# Side-chain swaps in a minibinder against dihydrofolate reductase

The target was dihydrofolate reductase: MTVSMIAAISNNFVIGYKNKIPWNIPNDLFWFKKNTIKKVVLMGRLTWESIGTPLPMRVNLILSKKKTYFHKNVISITSIEEGLKISKILDLELVIIGGSSIYHSMLPWSKKIYLTCLNTCFHGDTFFPILDKSEWSQTFFMKQKDKLNFFSYTFTILER

The starting binder was: SRAEREQIIRDLESGDEERALRAFRGVLRHLIDSPAARRVVARMIRFMSAGITILPPDLIAEIREKLAQ

Here is the predicted structure of the unmutated complex.
Amino acid sequence: MTVSMIAAISNNFVIGYKNKIPWNIPNDLFWFKKNTIKKVVLMGRLTWESIGTPLPMRVNLILSKKKTYFHKNVISITSIEEGLKISKILDLELVIIGGSSIYHSMLPWSKKIYLTCLNTCFHGDTFFPILDKSEWSQTFFMKQKDKLNFFSYTFTILER
Amino acid sequence: SRAEREQIIRDLESGDEERALRAFRGVLRHLIDSPAARRVVARMIRFMSAGITILPPDLIAEIREKLAQ
């Protein structure tokens, strides 16, 4: 099974502001669903609280050492090892969906990254980890234009 | 240990959500990886994901068997 990450990032590496995504790109929701559906998704407490409901047709894991969540379609875990074992048992890709601390902790395990790269800067307080470009190969690229805004963005897959 | 495996089973049989989740984490920790064990635990994951903490007695018996290996 594969460990991967999925994120939308700006030119200045922003992924969030005040626990919210600072942009609205409808095609990114489709890209996110396409690359996470029927897989295992792993998120931290703040990301769970932000989405407020489990993602349909996915196994939802919430990593927290301090709080246990009892919710239909959610499994609360206390360690990365528990998430890896669940993914291995189910033989399903483990997709990291945020936030920043979970991306940083899981980067060493990750072999694939699904990126939405916005060709503009946003003000934000939450950032994606810095990647070593020599380690990652681009295996997919698709340029898009956002009809509601005057910036372009790409869907990109990195692998190593 | 044998005592930890016995506690896992008591927790599964309790009907209590927190004890069921604790037992599930114990199963993950003590599981010996095999195709048969994965099938048993995958069924357990489906119940836990659905919010069902009272597992069928036959599933609990299979879990006990795989933990004892």

All structures and binding outcomes described here were predicted by computation, and none came from an assay.

## E17R/A42L/I45V

E17R/A42L/I45V in the binder was predicted to weaken binding greatly, and the starting design remained the baseline. Binder E17 had rested against target F70, while I45, in the third helix, met the target's hydrophobic I86, I89 and L90, and A42 grazed the last two. Shortening I45 may have loosened this cluster, but no reliable complex emerged to show which swap mattered.

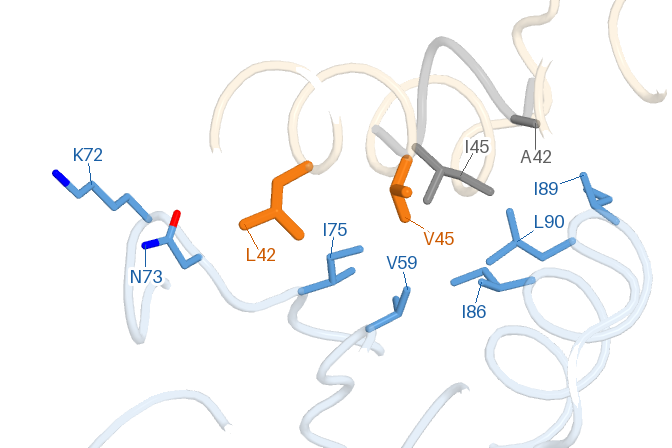
I45V and A42L near target I75, I86, I89 and L90, with old side chains gray, new ones orange and target residues blue. These views use one predicted model apiece and draw its polar contacts as dashes; the text goes by what most predictions agree on, which may be fewer bonds.

## S1G/V40A/I54V

The modelled complex with S1G/V40A/I54V was likely much tighter, and this design became the baseline. None of these positions touched the target consistently, before or after, but the binder shifted. Its E17 left target F70 for a salt bridge with K72, and its L21 reached target H71, while F24 and R25 lost their packing against target I86 and E82. Any benefit was presumably indirect.

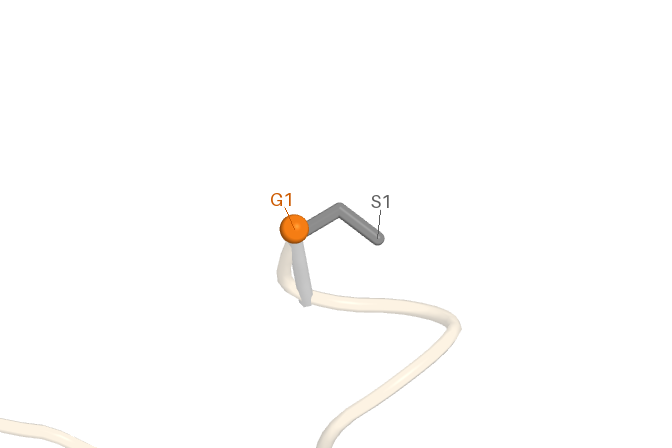
S1G, with the old binder laid onto the new pose and no target residue close enough to draw.

## L21I/R38Y/R46H

Versus the baseline, L21I/R38Y/R46H was predicted to bind far worse. In the second helix, I21 kept target F70 but exchanged H71 for K72. In the third, Y38 and H46 still lay against target I89 and L90, but the arginines' hydrogen bonds to the backbone of K88 and L90 were gone. Losing these polar anchors may have contributed.

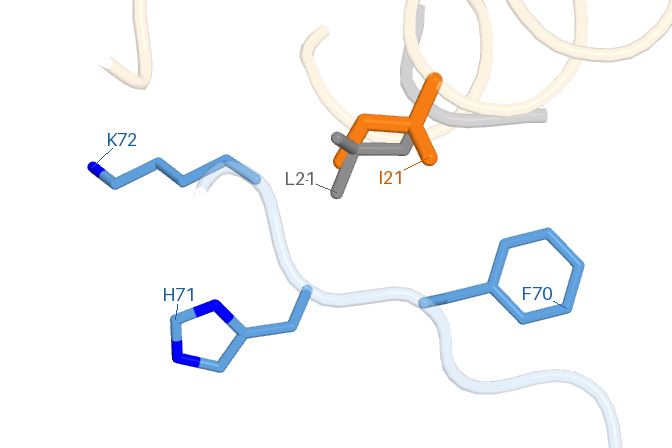
L21I beside target F70, H71 and K72.

## R19K

R19K rendered the binder more potent in the prediction and was carried forward. Neither side chain at this second-helix position made a lasting contact, and binder R25 lost a hydrogen bond to the backbone of target S76. The contacts did not explain the gain.

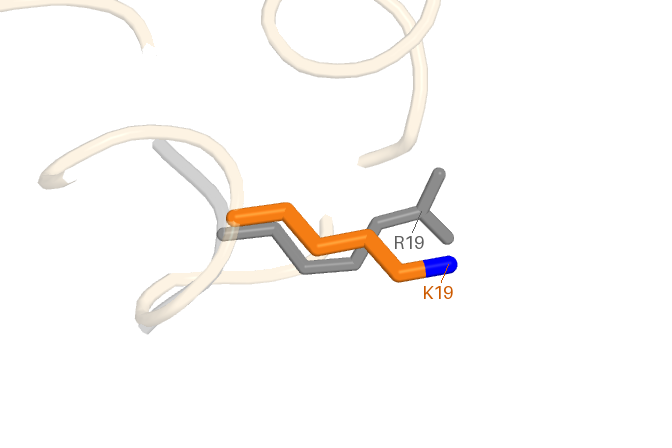
R19K, with no target residue near enough to show.

## R38K/I45M/G51K

R38K/I45M/G51K was expected to weaken binding severely, and the baseline stood. Binder R38 had hydrogen-bonded to the backbone of target K88 and I89, I45 had nestled among I75, I86 and L90, and G51 had skirted K72 and N73. Lysine lacks arginine's broad hydrogen-bonding group, and methionine is more flexible than isoleucine, but without a dependable pose these explanations remained conjecture.

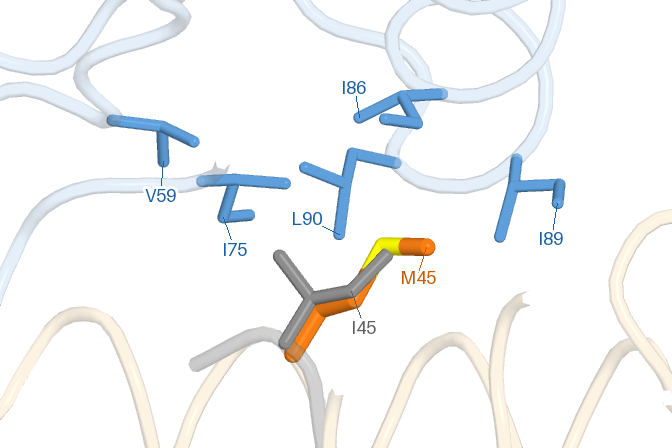
I45M among target V59, I75, I86, I89 and L90.

## R46Q

The complex bearing R46Q was predicted to be about as tight as the baseline, which was retained. Binder R46 had leaned on target L90, whereas glutamine only brushed it. Because the swap came alone, it suggested that this contact contributed little.

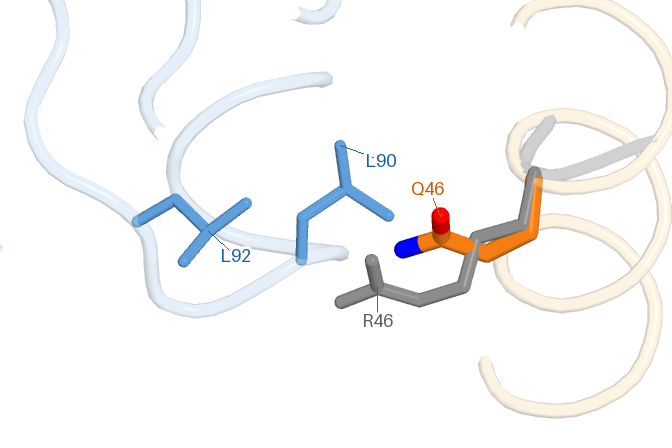
R46Q near target L90 and L92.

## I32S/R38L

Against the baseline, I32S/R38L bound far worse in the model and was dropped. In the binder's loop, serine gave up the contact of I32 with target K85. L38, unable to hydrogen-bond through its side chain, lost the links to the target backbone and scarcely reached I89. The binder shifted and its E17 parted from target K72, suggesting that one or both original residues had steadied the pose.

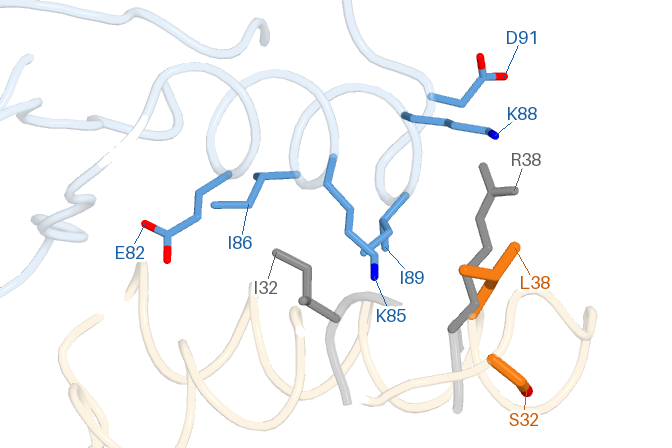
R38L and I32S near target E82, K85, K88 and I89.

## G1S/A42R/S49F

G1S/A42R/S49F left the binder much less potent by prediction, so the baseline held. Binder G1 had made no stable contact and A42 only a marginal one, but S49 had sat against target V59, with a backbone hydrogen bond to N73. A phenyl ring might have crowded that site, although no credible complex was available to confirm this.

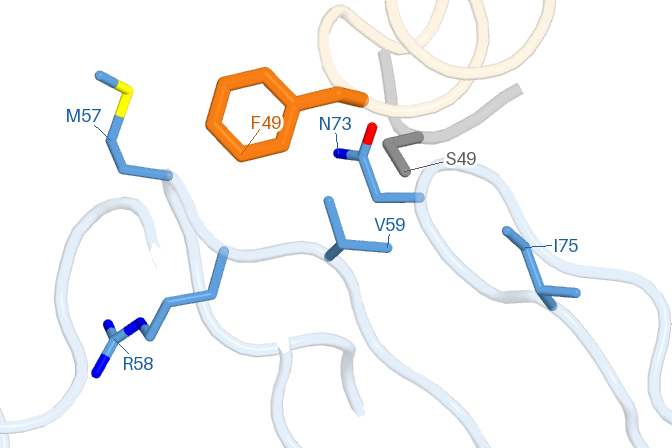
S49F beside target V59, N73 and I75.

## R22L/A42Y/R46L

R22L/A42Y/R46L was computed to weaken binding sharply and was not kept. L22 preserved the contact with target F70, Y42 pressed against I89 and L90, and L46 hardly met L90. Meanwhile, binder R25 lost its salt bridge with target E82, and V41 and I45 lost I89 and I75, respectively. The added hydrophobic contact, including new packing of binder I32 and I45 on target I89, apparently did not compensate.

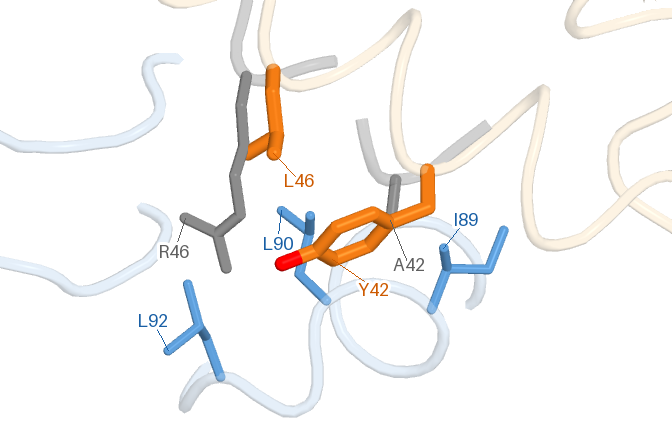
A42Y and R46L near target I89, L90 and L92.

## E17D/D33Q/R46T

The predicted complex with E17D/D33Q/R46T was essentially as tight as the baseline, which stayed in place. The shorter D17 maintained the salt bridge with target K72. Q33 gave up the loop's salt bridge with target K85, and T46 no longer reached L90. Both contacts seemed dispensable, unless the new contact between binder T53 and target K72 offset their loss.

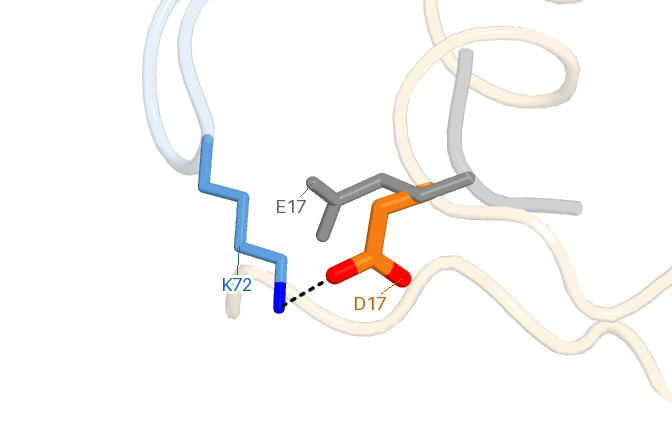
E17D beside target K72.

## H30L/R39P

Versus the baseline, H30L/R39P was predicted to bind better, and both swaps were adopted. Neither position engaged the target steadily in either design, but binder L28 gained a contact with target I86. Leucine favors helices and proline can suit a helix's first turn, so the pair may have settled the binder's second and third helices.

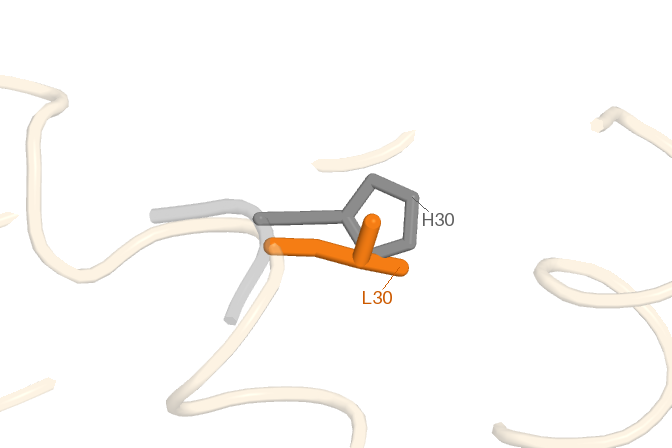
H30L, with no target residue within drawing distance.

## L21W/R22I

L21W/R22I rendered the binder far less potent in the model and was discarded. I22 still touched target F70, but the bulky W21 left F70 and H71 for K72, N73 and V74. Despite new contacts elsewhere, binder L28, I32 and I45 lost target I86, E82 and I75, respectively, suggesting a disturbance across the interface.

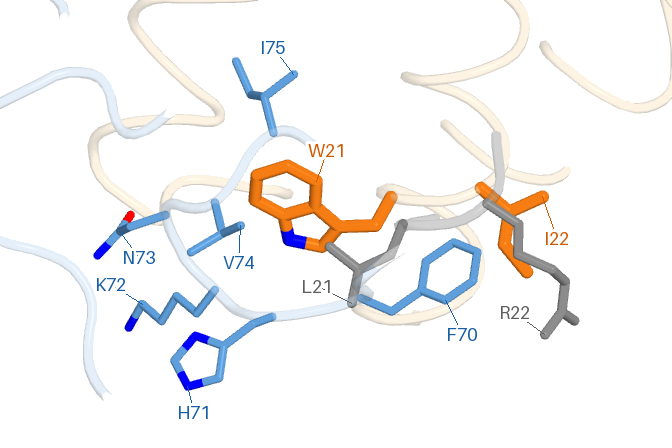
L21W and R22I along target F70 to I75.

## E17V/R25K/S49T

E17V/R25K/S49T was predicted to weaken binding, and the baseline was unchanged. V17 touched target K72 but could not pair with its charge. K25 kept the salt bridge to target E82 while trading F70 for a hydrogen bond to the S76 backbone, and T49 retained serine's contacts. The missing charge pair was one plausible cause, as was the separation of binder I45 from target I86.

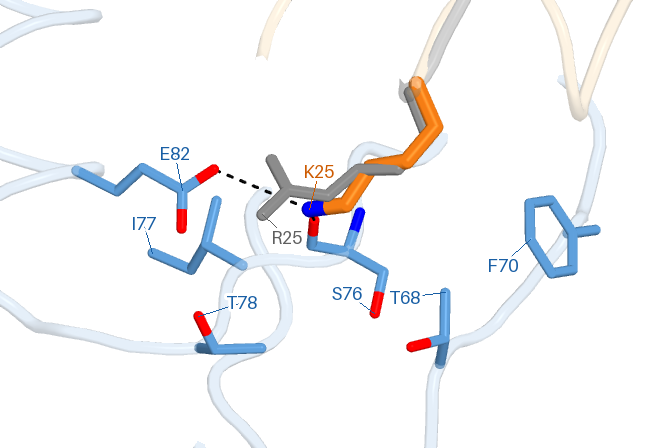
R25K near target F70, S76 and E82.

## A42R/A50G

The complex with A42R/A50G was likely no different in predicted strength, so neither swap was kept. R42 lay against target I89 and hydrogen-bonded to its backbone, while G50 lost alanine's backbone bond to target N73 and binder I45 lost I75. Gains and losses may have cancelled. Arginine could evidently fit at position 42, which made S49F the stronger suspect in G1S/A42R/S49F.

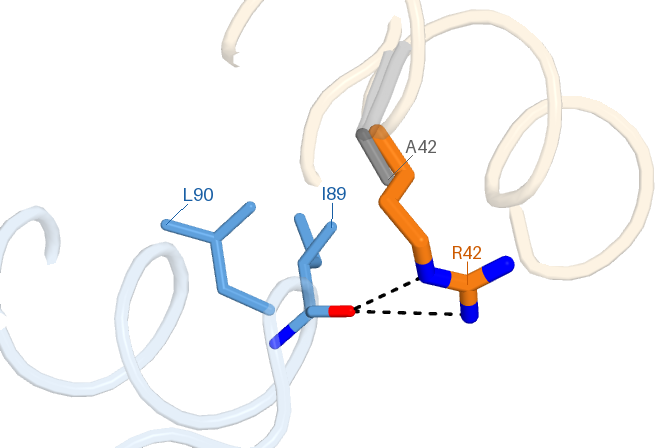
A42R beside target I89 and L90.

## R22W/I45V/T53E

Relative to the baseline, R22W/I45V/T53E was expected to bind far worse and was set aside. W22 stayed on target F70, and the smaller V45 held I75 and L90 but not I86. E53, in a binder loop, formed a salt bridge with target K72 while E17 lost its own, as though the two acids competed. Binder L21 also lost target H71.

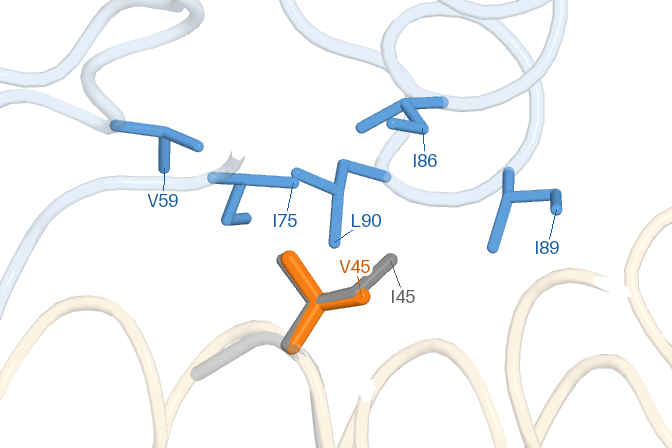
I45V among target V59, I75, I86, I89 and L90.

## E17Q/L21M/D33A

E17Q/L21M/D33A made the binder less potent by prediction and was not adopted. The neutral Q17 and A33 forfeited the salt bridges with target K72 and K85, while M21 kept F70 and H71 and added K72. Binder M48 also lost its backbone bond to target N73. Since the K85 bridge had been lost before without evident cost, the K72 bridge was probably the more important of the two.

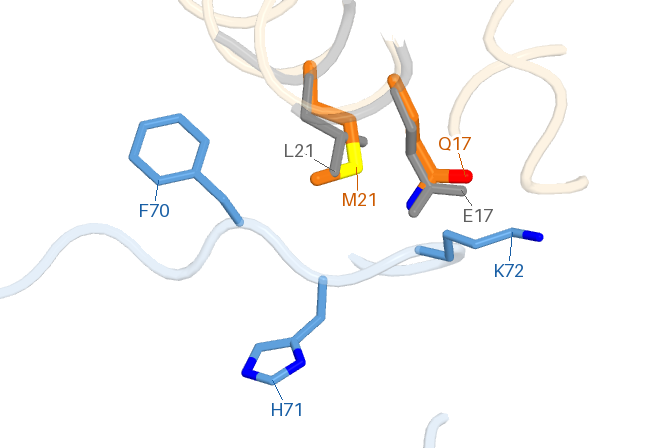
L21M and E17Q near target F70, H71 and K72.

## R38S/A42Q

R38S/A42Q was predicted to weaken binding, leaving the baseline intact. S38 lost the hydrogen bond to the backbone of target K88 and most of the contact with I89. Q42 touched target I89 and bonded to its backbone, but this apparently could not replace the arginine.

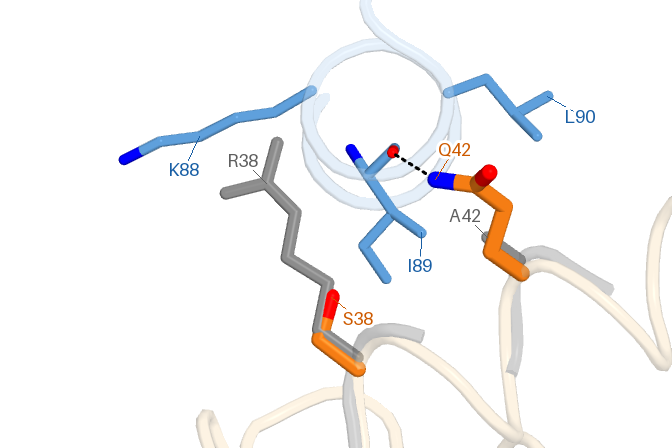
A42Q and R38S near target K88, I89 and L90.

## What the predictions favored

The best design carried S1G/R19K/H30L/R39P/V40A/I54V and was predicted to bind far better than the start, with a confidently modelled interface: GRAEREQIIRDLESGDEEKALRAFRGVLRLLIDSPAARPAVARMIRFMSAGITVLPPDLIAEIREKLAQ

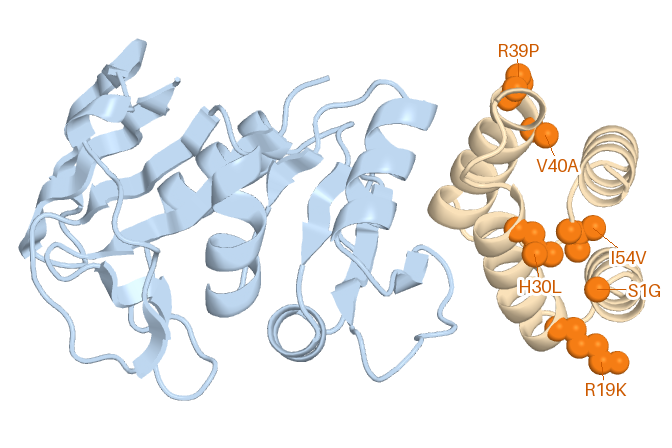
The final complex, with the target pale blue, the binder pale orange and side chains that differ from the start as orange spheres.

Every retained swap lay at a position without steady target contact, and most interface swaps were tested in combination, so individual preferences remained inferences. The predictions favored hydrophobic side chains against target I75, I86, I89 and L90, supplied by binder L28, V41, M48 and especially isoleucine at position 45. They also favored leucine at 21 against target F70 and H71, an acid at 17 for K72, and arginine at 38 for the K88 backbone.

Binder R22 and R25 flanked target F70, with R25 also pairing with E82, and I32 lay against E82 and K85. A small residue at 49 suited target V59, where the binder backbone from 48 to 50 bonded to N73. Positions 33 and 46 appeared more tolerant. The predictions argued against aromatic bulk at 21, 22, 42 or 49, shortening I45, replacing R38, removing the negative charge at 17, and adding a rival acid at 53.